# Designing a minibinder against a Streptomyces SUKH-3 immunity protein

The target is the SUKH-3 immunity protein of a Streptomyces toxin-antitoxin system.

Target sequence: MNYIESEHLAQWISSGRASVAPQEACVKFHDYLIGFPWLPTRLDWRNVDHEVVDVSGMSEPDFVARAMRYRVGAHSHLLALFSPEQPGIICAVSEGFSNLDYIFWRASGVRYFCGVDLSSSGLPLYCYEDFGEFDGLAKVMFRM

Starting minibinder: MLTIEEFLEELEEILEELIENGDDDVMESAFNLIDEFEKFYFENYEEVDFDEFKKIYKVMEEIDEEYEKWEDKQ

Here is the predicted structure of the unmutated complex.
């Protein structure tokens, strides 16, 4: 909880643009990810069909439009995972990709995300297999 | 807890060890050091210069490359 209460994330959550994800969902997403081979610093993307998008040369709308073409973009929301021991956040997919500086760039820990669909009642359905990584150097890896 | 400069120095030392004589102990040390860096970054990210971060991430990429080479020899 402490890392999510950073100035930027706390304001985002308090405004209702994001919500705190259940820790159980974050643990399950992490457990799913560690089922893949890992390098010392990250998931070994050599074992996952993916594309790398370099966002440093893109406008925000161009990046959001590009991101919506991947598997995660088929969902209404995403779960952003910072650490398996810490709560993550849930936000609309377009909202998350429009706020990389606040959510993915500025947050520490493992910066993985996956698709989430919310029912009309707000019940989340987590789609861990539709995932990606923001690597901290303005690149985003999207599972294909 | 190390400073950003101390992390960079430690990562560069681990990388040199991986290049010269990588073994299971050096690989374990690399995983542990990177876990420590991620915790440091979580607690201090608002104070970390982006240029410093880029230097560290470049060394981390090289560590991943040396791990891949070591793994291929096993």
């Amino acid at each position: 909880m402490n890392y999510i209460e950073s100035e930027h994330l706390a304001q985002w959550i308090s405004s209702g643009r994001a919500s705190v994800a259940p820790q159980e969902a974050c643990v399950k997403f992490h457990d799913y990810l560690i089922g893949f081979p890992w390098l010392p610093t990250r998931l070994d993307w050599r074992n996952v069909d993916h594309e790398v998008v370099d966002v440093s040369g893109m406008s925000e709308p161009d990046f959001v439009a590009r991101a919506m073409r991947y598997r995660v973009g088929a969902h209404s929301h995403l779960l952003a995972l910072f650490s398996p021991e810490q709560p993550g956040i849930i936000c609309a997919v377009s909202e998350g990709f429009s706020n990389l500086d606040y959510i993915f760039w500025r947050a520490s820990g493992v910066r993985y995300f996956c698709g989430v669909d919310l029912s009309s009642s707000g019940l989340p359905l987590y789609c861990y297999e539709d995932f990606g990584e923001f690597d901290g150097l303005a690149k985003v890896m999207f599972r294909m | 807890m190390l400073t950003i400069e101390e992390f960079l120095e430690e990562l560069e030392e681990i990388l040199e060890e991986l290049i010269e004589n990588g073994d299971d102990d050096v690989m374990e040390s690399a995983f542990n050091l990177i876990d420590e860096f991620e915790k440091f970054y979580f607690e201090n990210y608002e104070e970390v210069d982006f240029d410093e971060f880029k230097k560290i991430y470049k060394v981390m990429e090289e560590i991943d490359e040396e791990y891949e080479k070591w793994e291929d020899k096993q």

Every structure here, and every gain, loss or tie, comes from computation rather than measurement.

## 1. Glu46Arg + Asp64Glu

This pair of swaps was predicted to be severely damaging, and the candidate could not be placed reliably on the target. In the starting design, the first baseline, Glu46 on helix 2 only grazed target Ser6. Asp64 on helix 3 lay against target Leu39 and Thr41 and hydrogen-bonded to Thr41, including its backbone. A longer glutamate may have overshot that site, but the charge reversal at 46 could also have contributed.

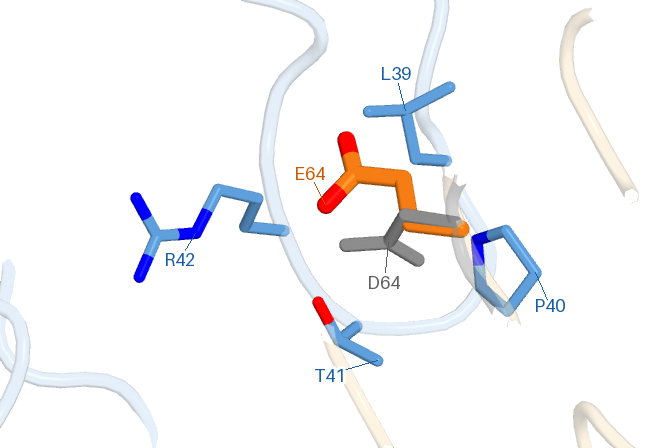
Asp64Glu, laid onto the earlier pose near target Leu39, Thr41 and Arg42, with the old side chain gray, the new one orange and target residues blue. Only one of the repeated predictions is pictured each time, with dashes for its possible hydrogen bonds; the text follows the consensus of the predictions, so the two can differ.

## 2. Phe31Tyr

Phe31Tyr was predicted to be tolerated, with no clear gain. Phe31 on helix 2 had rested on target Leu39 and Pro40, whereas tyrosine, with its added hydroxyl, only brushed Pro40. Binder Ile34 also lost Pro40, but binder Met27 picked it up, perhaps compensating. The baseline kept phenylalanine.

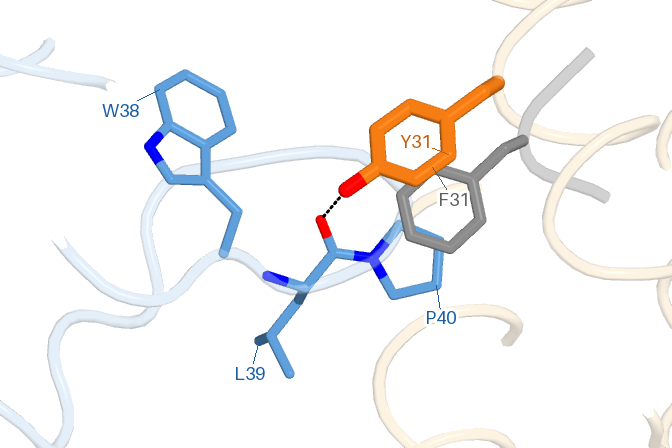
Phe31Tyr beside target Trp38, Leu39 and Pro40.

## 3. Phe31Leu + Glu46Asp

This candidate underperformed in silico and was dropped. Leu31 held on to target Pro40 but not Leu39, and binder Ile34 and Ile63 both lost Pro40. Asp46 lay against target Met1, where glutamate had skimmed Ser6. Thinner hydrophobic coverage of Pro40 was a plausible cause, although the two swaps could not be separated.

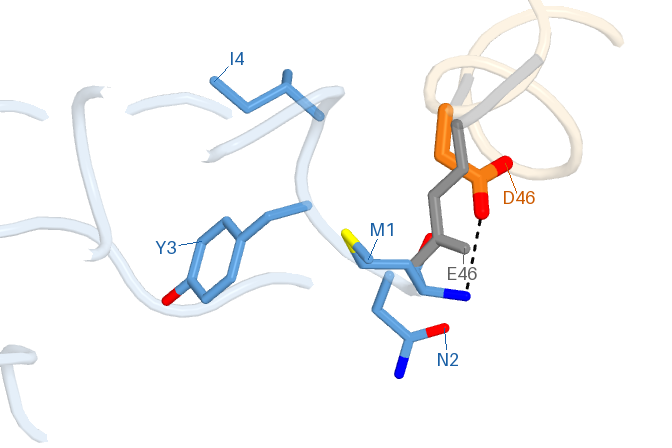
Glu46Asp near target Met1, Asn2 and Tyr3, with the old binder laid onto the new pose.

## 4. Phe31Tyr + Tyr67Asn

The calculation strongly disfavored this combination and gave no dependable binding arrangement. Phe31 and helix 3's Tyr67 had both covered target Leu39 and Pro40. Since Phe31Tyr alone had been neutral, suspicion fell on Tyr67Asn, by itself or together with it. A small polar amide would be a poor substitute for a ring on that nonpolar surface.

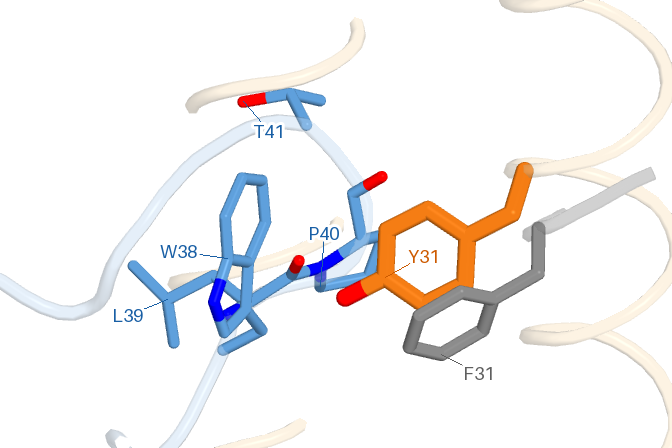
Phe31Tyr, laid onto the earlier pose beside target Leu39, Pro40 and Thr41.

## 5. Tyr45Ile + Glu68Ile

These swaps were predicted to be advantageous, and the candidate became the baseline. On helix 2, Ile45 kept the tyrosine's contact with target Arg106 and added Ala107, while binder Tyr41 gained a hydrogen bond to the Arg106 backbone.

On helix 3, Ile68 sat against target Leu39 and Arg46 as glutamate had, but without placing a negative charge near target Asp44. Binder Glu71 was no longer close to Asp44 either. Better packing and less repulsion were both reasonable explanations, and neither swap could claim the credit alone.

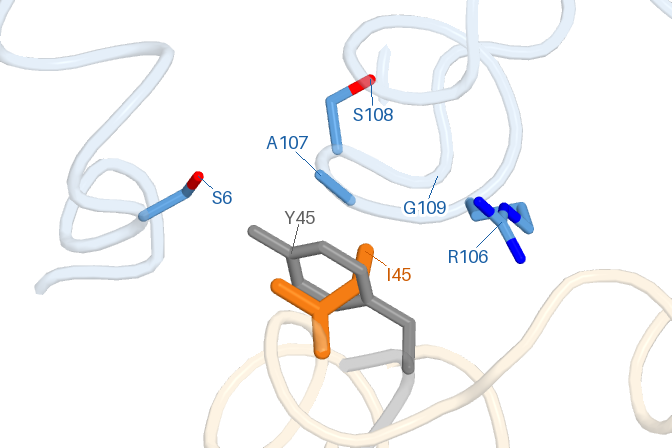
Tyr45Ile beside target Arg106, Ala107 and Ser108.

## 6. Asp64Ile

Against the new baseline, Asp64Ile underperformed badly in silico, leaving the binder's placement uncertain. An isoleucine side chain cannot make the hydrogen bonds that aspartate had formed with target Thr41. Because this swap came alone, it suggested that those bonds helped anchor helix 3.

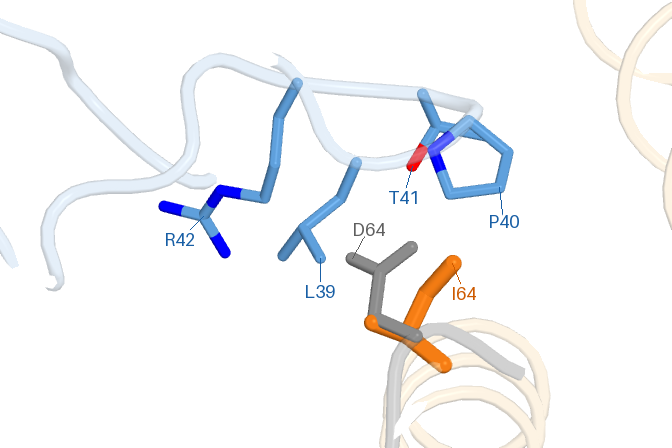
Asp64Ile near target Leu39, Pro40, Thr41 and Arg42.

## 7. Lys39Ile

Lys39Ile came out neutral in the calculation and was not kept. Lys39 on helix 2 had formed a salt bridge with target Glu85, which isoleucine merely grazed. Binder Tyr41 also lost its hydrogen bond to the target's Arg106 backbone. Neither interaction appeared essential.

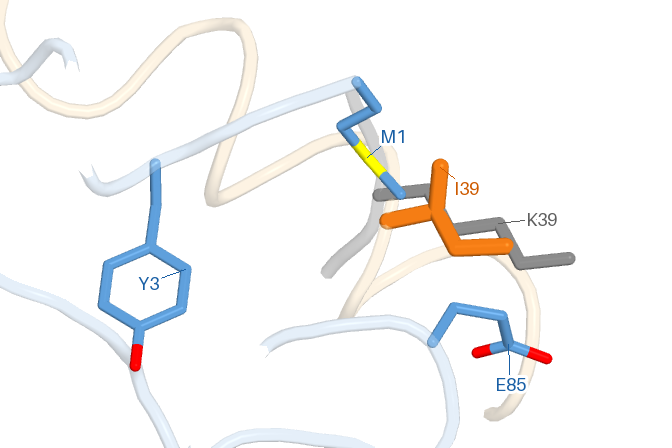
Lys39Ile near target Met1, Tyr3 and Glu85.

## 8. Lys39Ser

Serine here was predicted to be tolerated as well, leaving the baseline unchanged. It gave up the salt bridge to target Glu85 and made no lasting contact in return. Exposed salt bridges often contribute little because water competes for both charges, which would fit both results at this position.

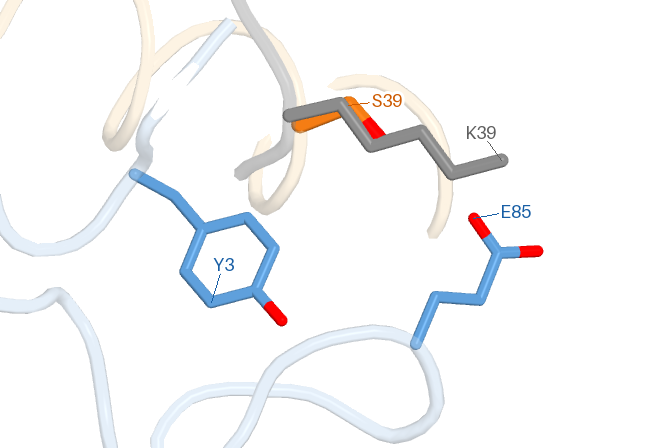
Lys39Ser near target Tyr3 and Glu85.

## 9. Met60Asn + Asp64Trp

This pair was heavily disfavored by the calculation, which produced no trustworthy complex. Met60 and Asp64, a turn apart on helix 3, had both met target Thr41. Asparagine shortened one side chain and made it polar, while tryptophan replaced the other's compact carboxylate with a bulky ring. Losing Asp64 might have been enough, but the role of Met60Asn remained unresolved.

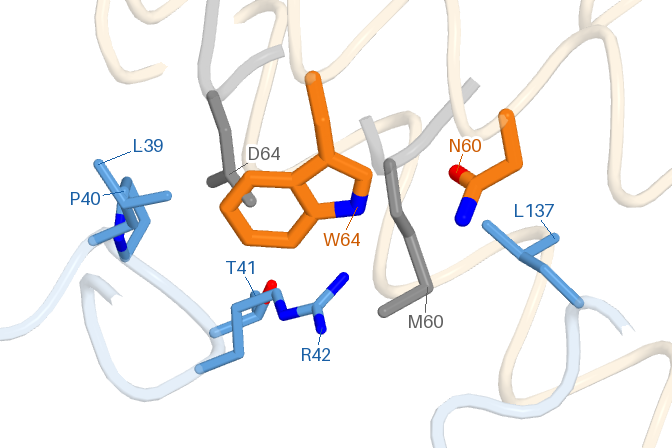
Met60Asn + Asp64Trp near target Leu39, Thr41, Arg42 and Leu137.

## 10. Glu46Lys

Glu46Lys performed on a par with the baseline in silico and was not adopted. By now, Glu46 hydrogen-bonded to the backbone of target Glu7 while sitting near its like charge. Lysine only brushed target Glu5 and Glu7, so relief from repulsion may have offset the lost bond. Binder Tyr41 also lost its bond to target Arg106. That a positive charge was accepted here made Asp64Glu the likelier culprit in candidate 1.

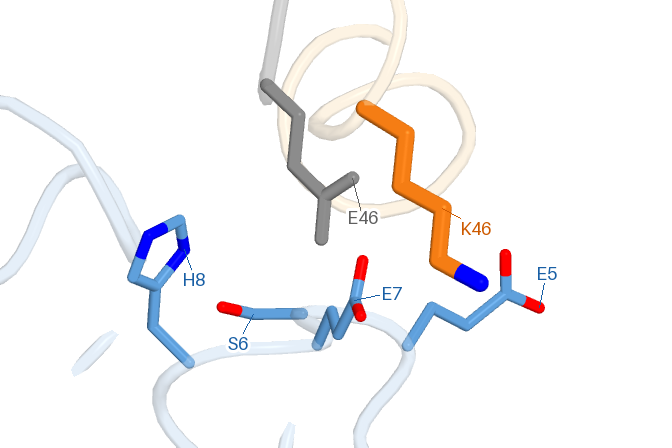
Glu46Lys beside target Glu5, Ser6 and Glu7.

## 11. Ile63Val

The calculation was indifferent to Ile63Val, so isoleucine stayed. Both side chains rested on target Pro40 from helix 3. Valine is one carbon smaller but similarly branched and nonpolar, and that seemed sufficient.

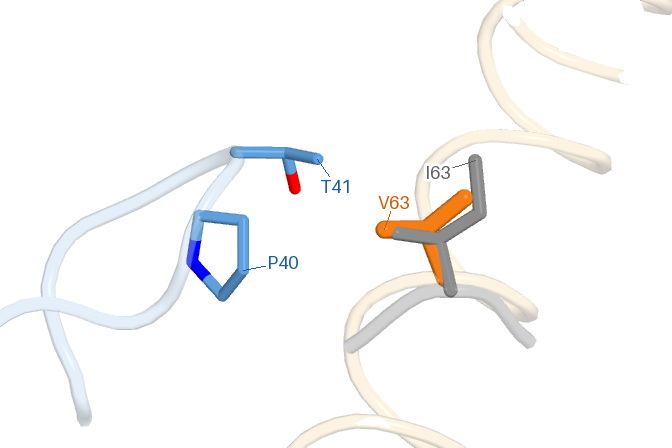
Ile63Val beside target Pro40 and Thr41.

## 12. Ile45Leu + Met60Gln

This candidate was predicted to be damaging and went no further. Leu45 kept target Ala107 but lost Arg106, which isoleucine had reached. Gln60 still lay against target Thr41, though with a polar amide replacing methionine's nonpolar end. Either the altered branching or the added polarity could have been responsible.

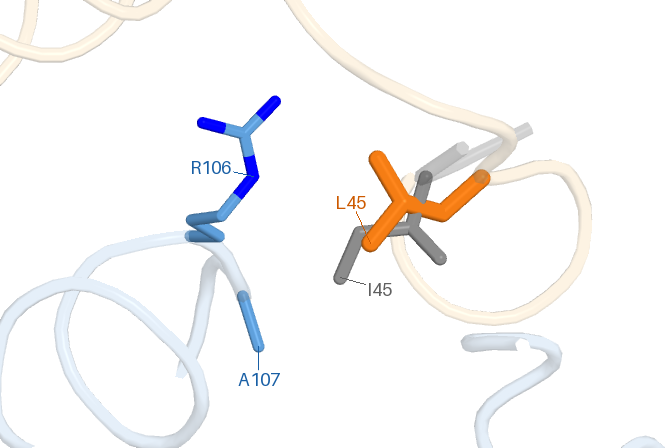
Ile45Leu near target Arg106 and Ala107, with the old binder laid onto the new pose.

## 13. Asp49Glu

Asp49Glu was predicted to be tolerated, without earning a place in the baseline. In the loop between helices 2 and 3, neither residue held a persistent contact with the target, so lengthening the side chain had little to affect.

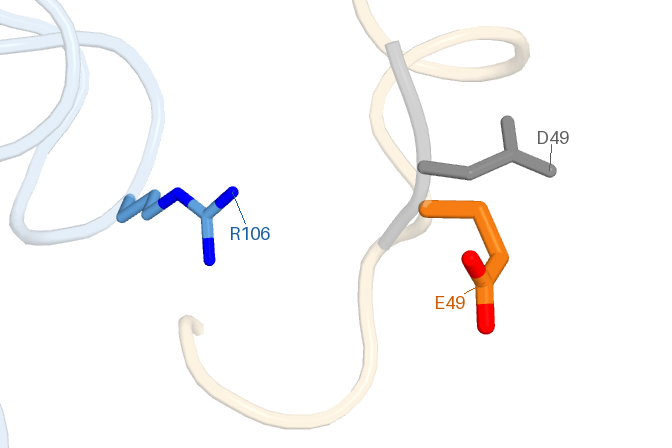
Asp49Glu near target Arg106.

## 14. Val48Ile

This swap neither outperformed nor underperformed in silico. In the same loop, Val48 had made no stable target contact, and isoleucine just reached target Trp105. Binder Tyr57 gained a hydrogen bond to the backbone of target Ser108, but these additions brought no clear benefit, and valine was retained.

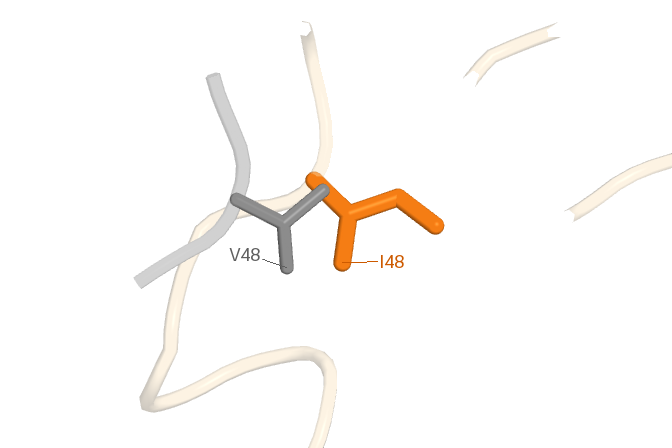
Val48Ile, with no target residue close enough to be drawn.

## 15. Tyr57Trp

Tyr57Trp was neutral in the calculation, and the baseline stood. Tyr57 on helix 3 had lain against target Gly136 and Leu137. The larger indole extended this to Arg111 and Asp135, and binder Phe53 gained contact with Gly136. Covering more surface was apparently not enough at this partly charged site.

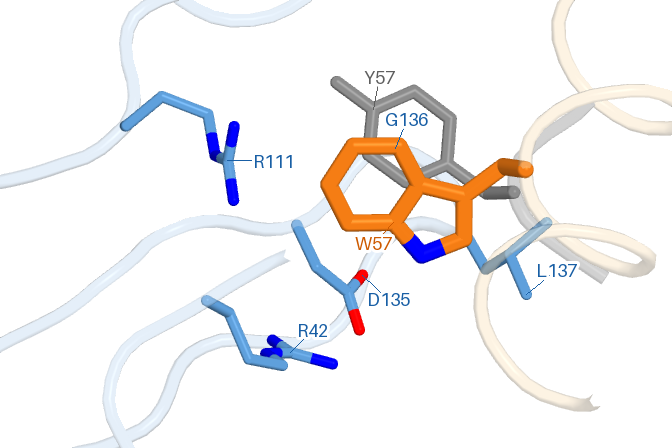
Tyr57Trp among target Arg111, Asp135, Gly136 and Leu137.

## 16. Asp64Leu

Asp64Leu was predicted to be very damaging. Leucine settled against target Leu39, Pro40 and Arg42, but the hydrogen bonds to Thr41 disappeared. Binder Ile34 and Met60 lost Thr41 too, and binder Phe31 lost Leu39. A new salt bridge between binder Glu61 and target Arg42 did not make up the difference. The pattern suggested that Asp64 positioned the surrounding hydrophobic contacts, so it stayed.

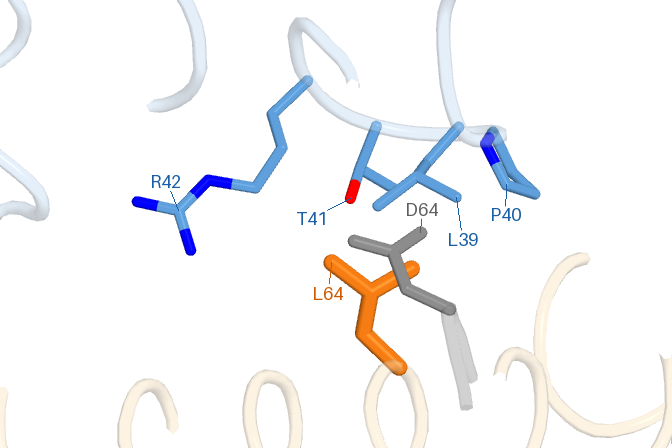
Asp64Leu near target Leu39, Pro40, Thr41 and Arg42.

## 17. Phe42His

Phe42His was predicted to be tolerated, but was not carried forward. Phe42 on helix 2 had leaned on target Tyr3, whereas histidine met target Phe82, Ser83 and Gln86. Binder Lys58 lost its contact with target Leu137. The smaller, more polar ring seemed to trade one set of neighbors for a comparable one.

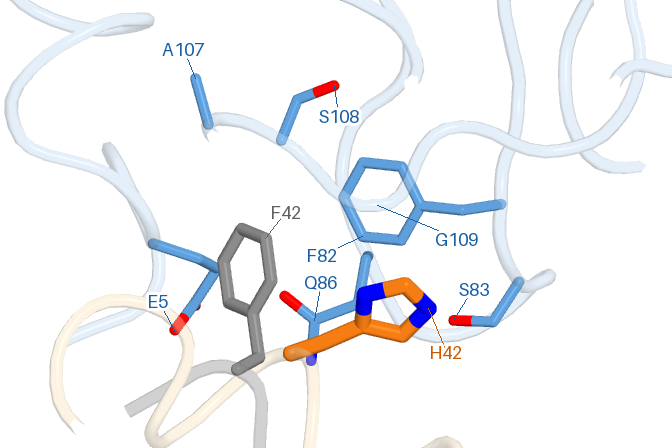
Phe42His near target Phe82, Ser83, Gln86 and Ala107.

## 18. Tyr57Arg

Tyr57Arg outperformed the baseline by a wide margin in silico and replaced it. Arginine kept the contact with target Leu137, gave up Gly136 and hydrogen-bonded to the backbone of Asp135. Meanwhile, binder Glu38 on helix 2 gained hydrogen bonds to target Ser108 and the Gly109 backbone, while binder Lys58 lost Leu137.

A long, flexible donor may have reached the backbone in a way neither aromatic residue did. However, Arg57 also sat near the like charges of target Arg42 and Arg111, so its own contacts did not fully explain the gain. The new bonds from Glu38 may have mattered too.

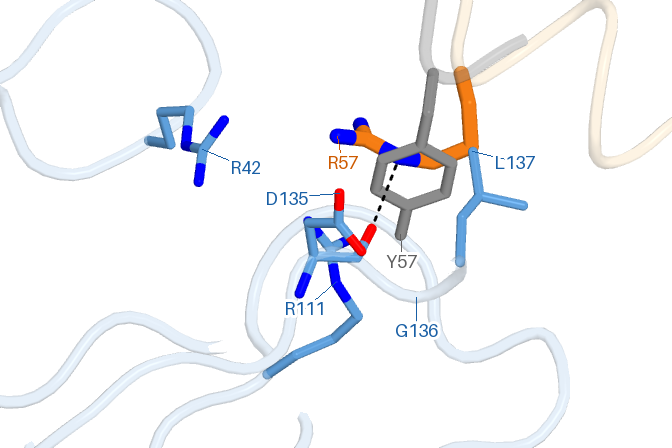
Tyr57Arg among target Arg42, Arg111, Asp135 and Leu137.

## The resulting design

The best design overall carried Tyr45Ile + Tyr57Arg + Glu68Ile. The calculation strongly favored it over the start and modelled its interface with confidence.

Final sequence: MLTIEEFLEELEEILEELIENGDDDVMESAFNLIDEFEKFYFENIEEVDFDEFKKIRKVMEEIDEEYIKWEDKQ

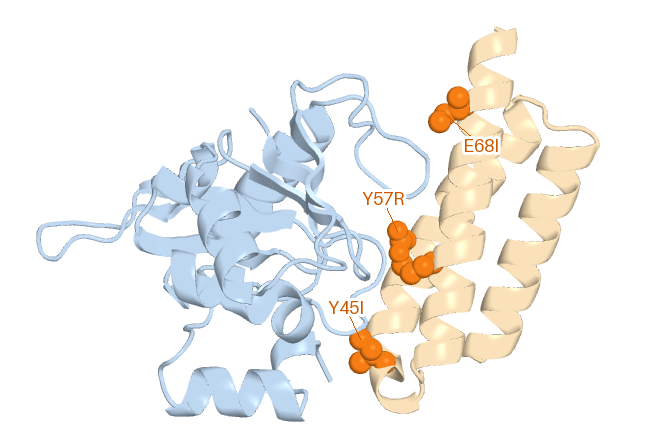
The final complex, with the target pale blue, the binder pale orange and side chains that differ from the start as orange spheres.

## What this target wants from a binder

Above all, the predictions favored a short hydrogen-bond acceptor, aspartate, at binder position 64, facing target Thr41. Around it, they favored hydrophobic coverage of target Leu39, Pro40 and Thr41 by binder Phe31, Ile34, Met60, Ile63 and Tyr67, with tyrosine accepted at 31 and valine at 63.

Along the target's Arg106 to Gly109 loop, the preferred design used a branched, nonpolar Ile45 and hydrogen bonds from Glu38 and Tyr41. Isoleucine at 68 avoided a negative charge beside target Asp44, though its benefit was seen only together with Ile45. At 57, arginine reaching the target's Asp135 backbone was favored over an aromatic ring.

Binder positions 39, 42, 46, 48 and 49 each accepted the single swaps tried. The clearest thing to avoid was replacing Asp64, especially with a hydrophobic residue. Shrinking the rings at 31 or 67, or making 60 polar, also looked risky, although those swaps were only tested in pairs.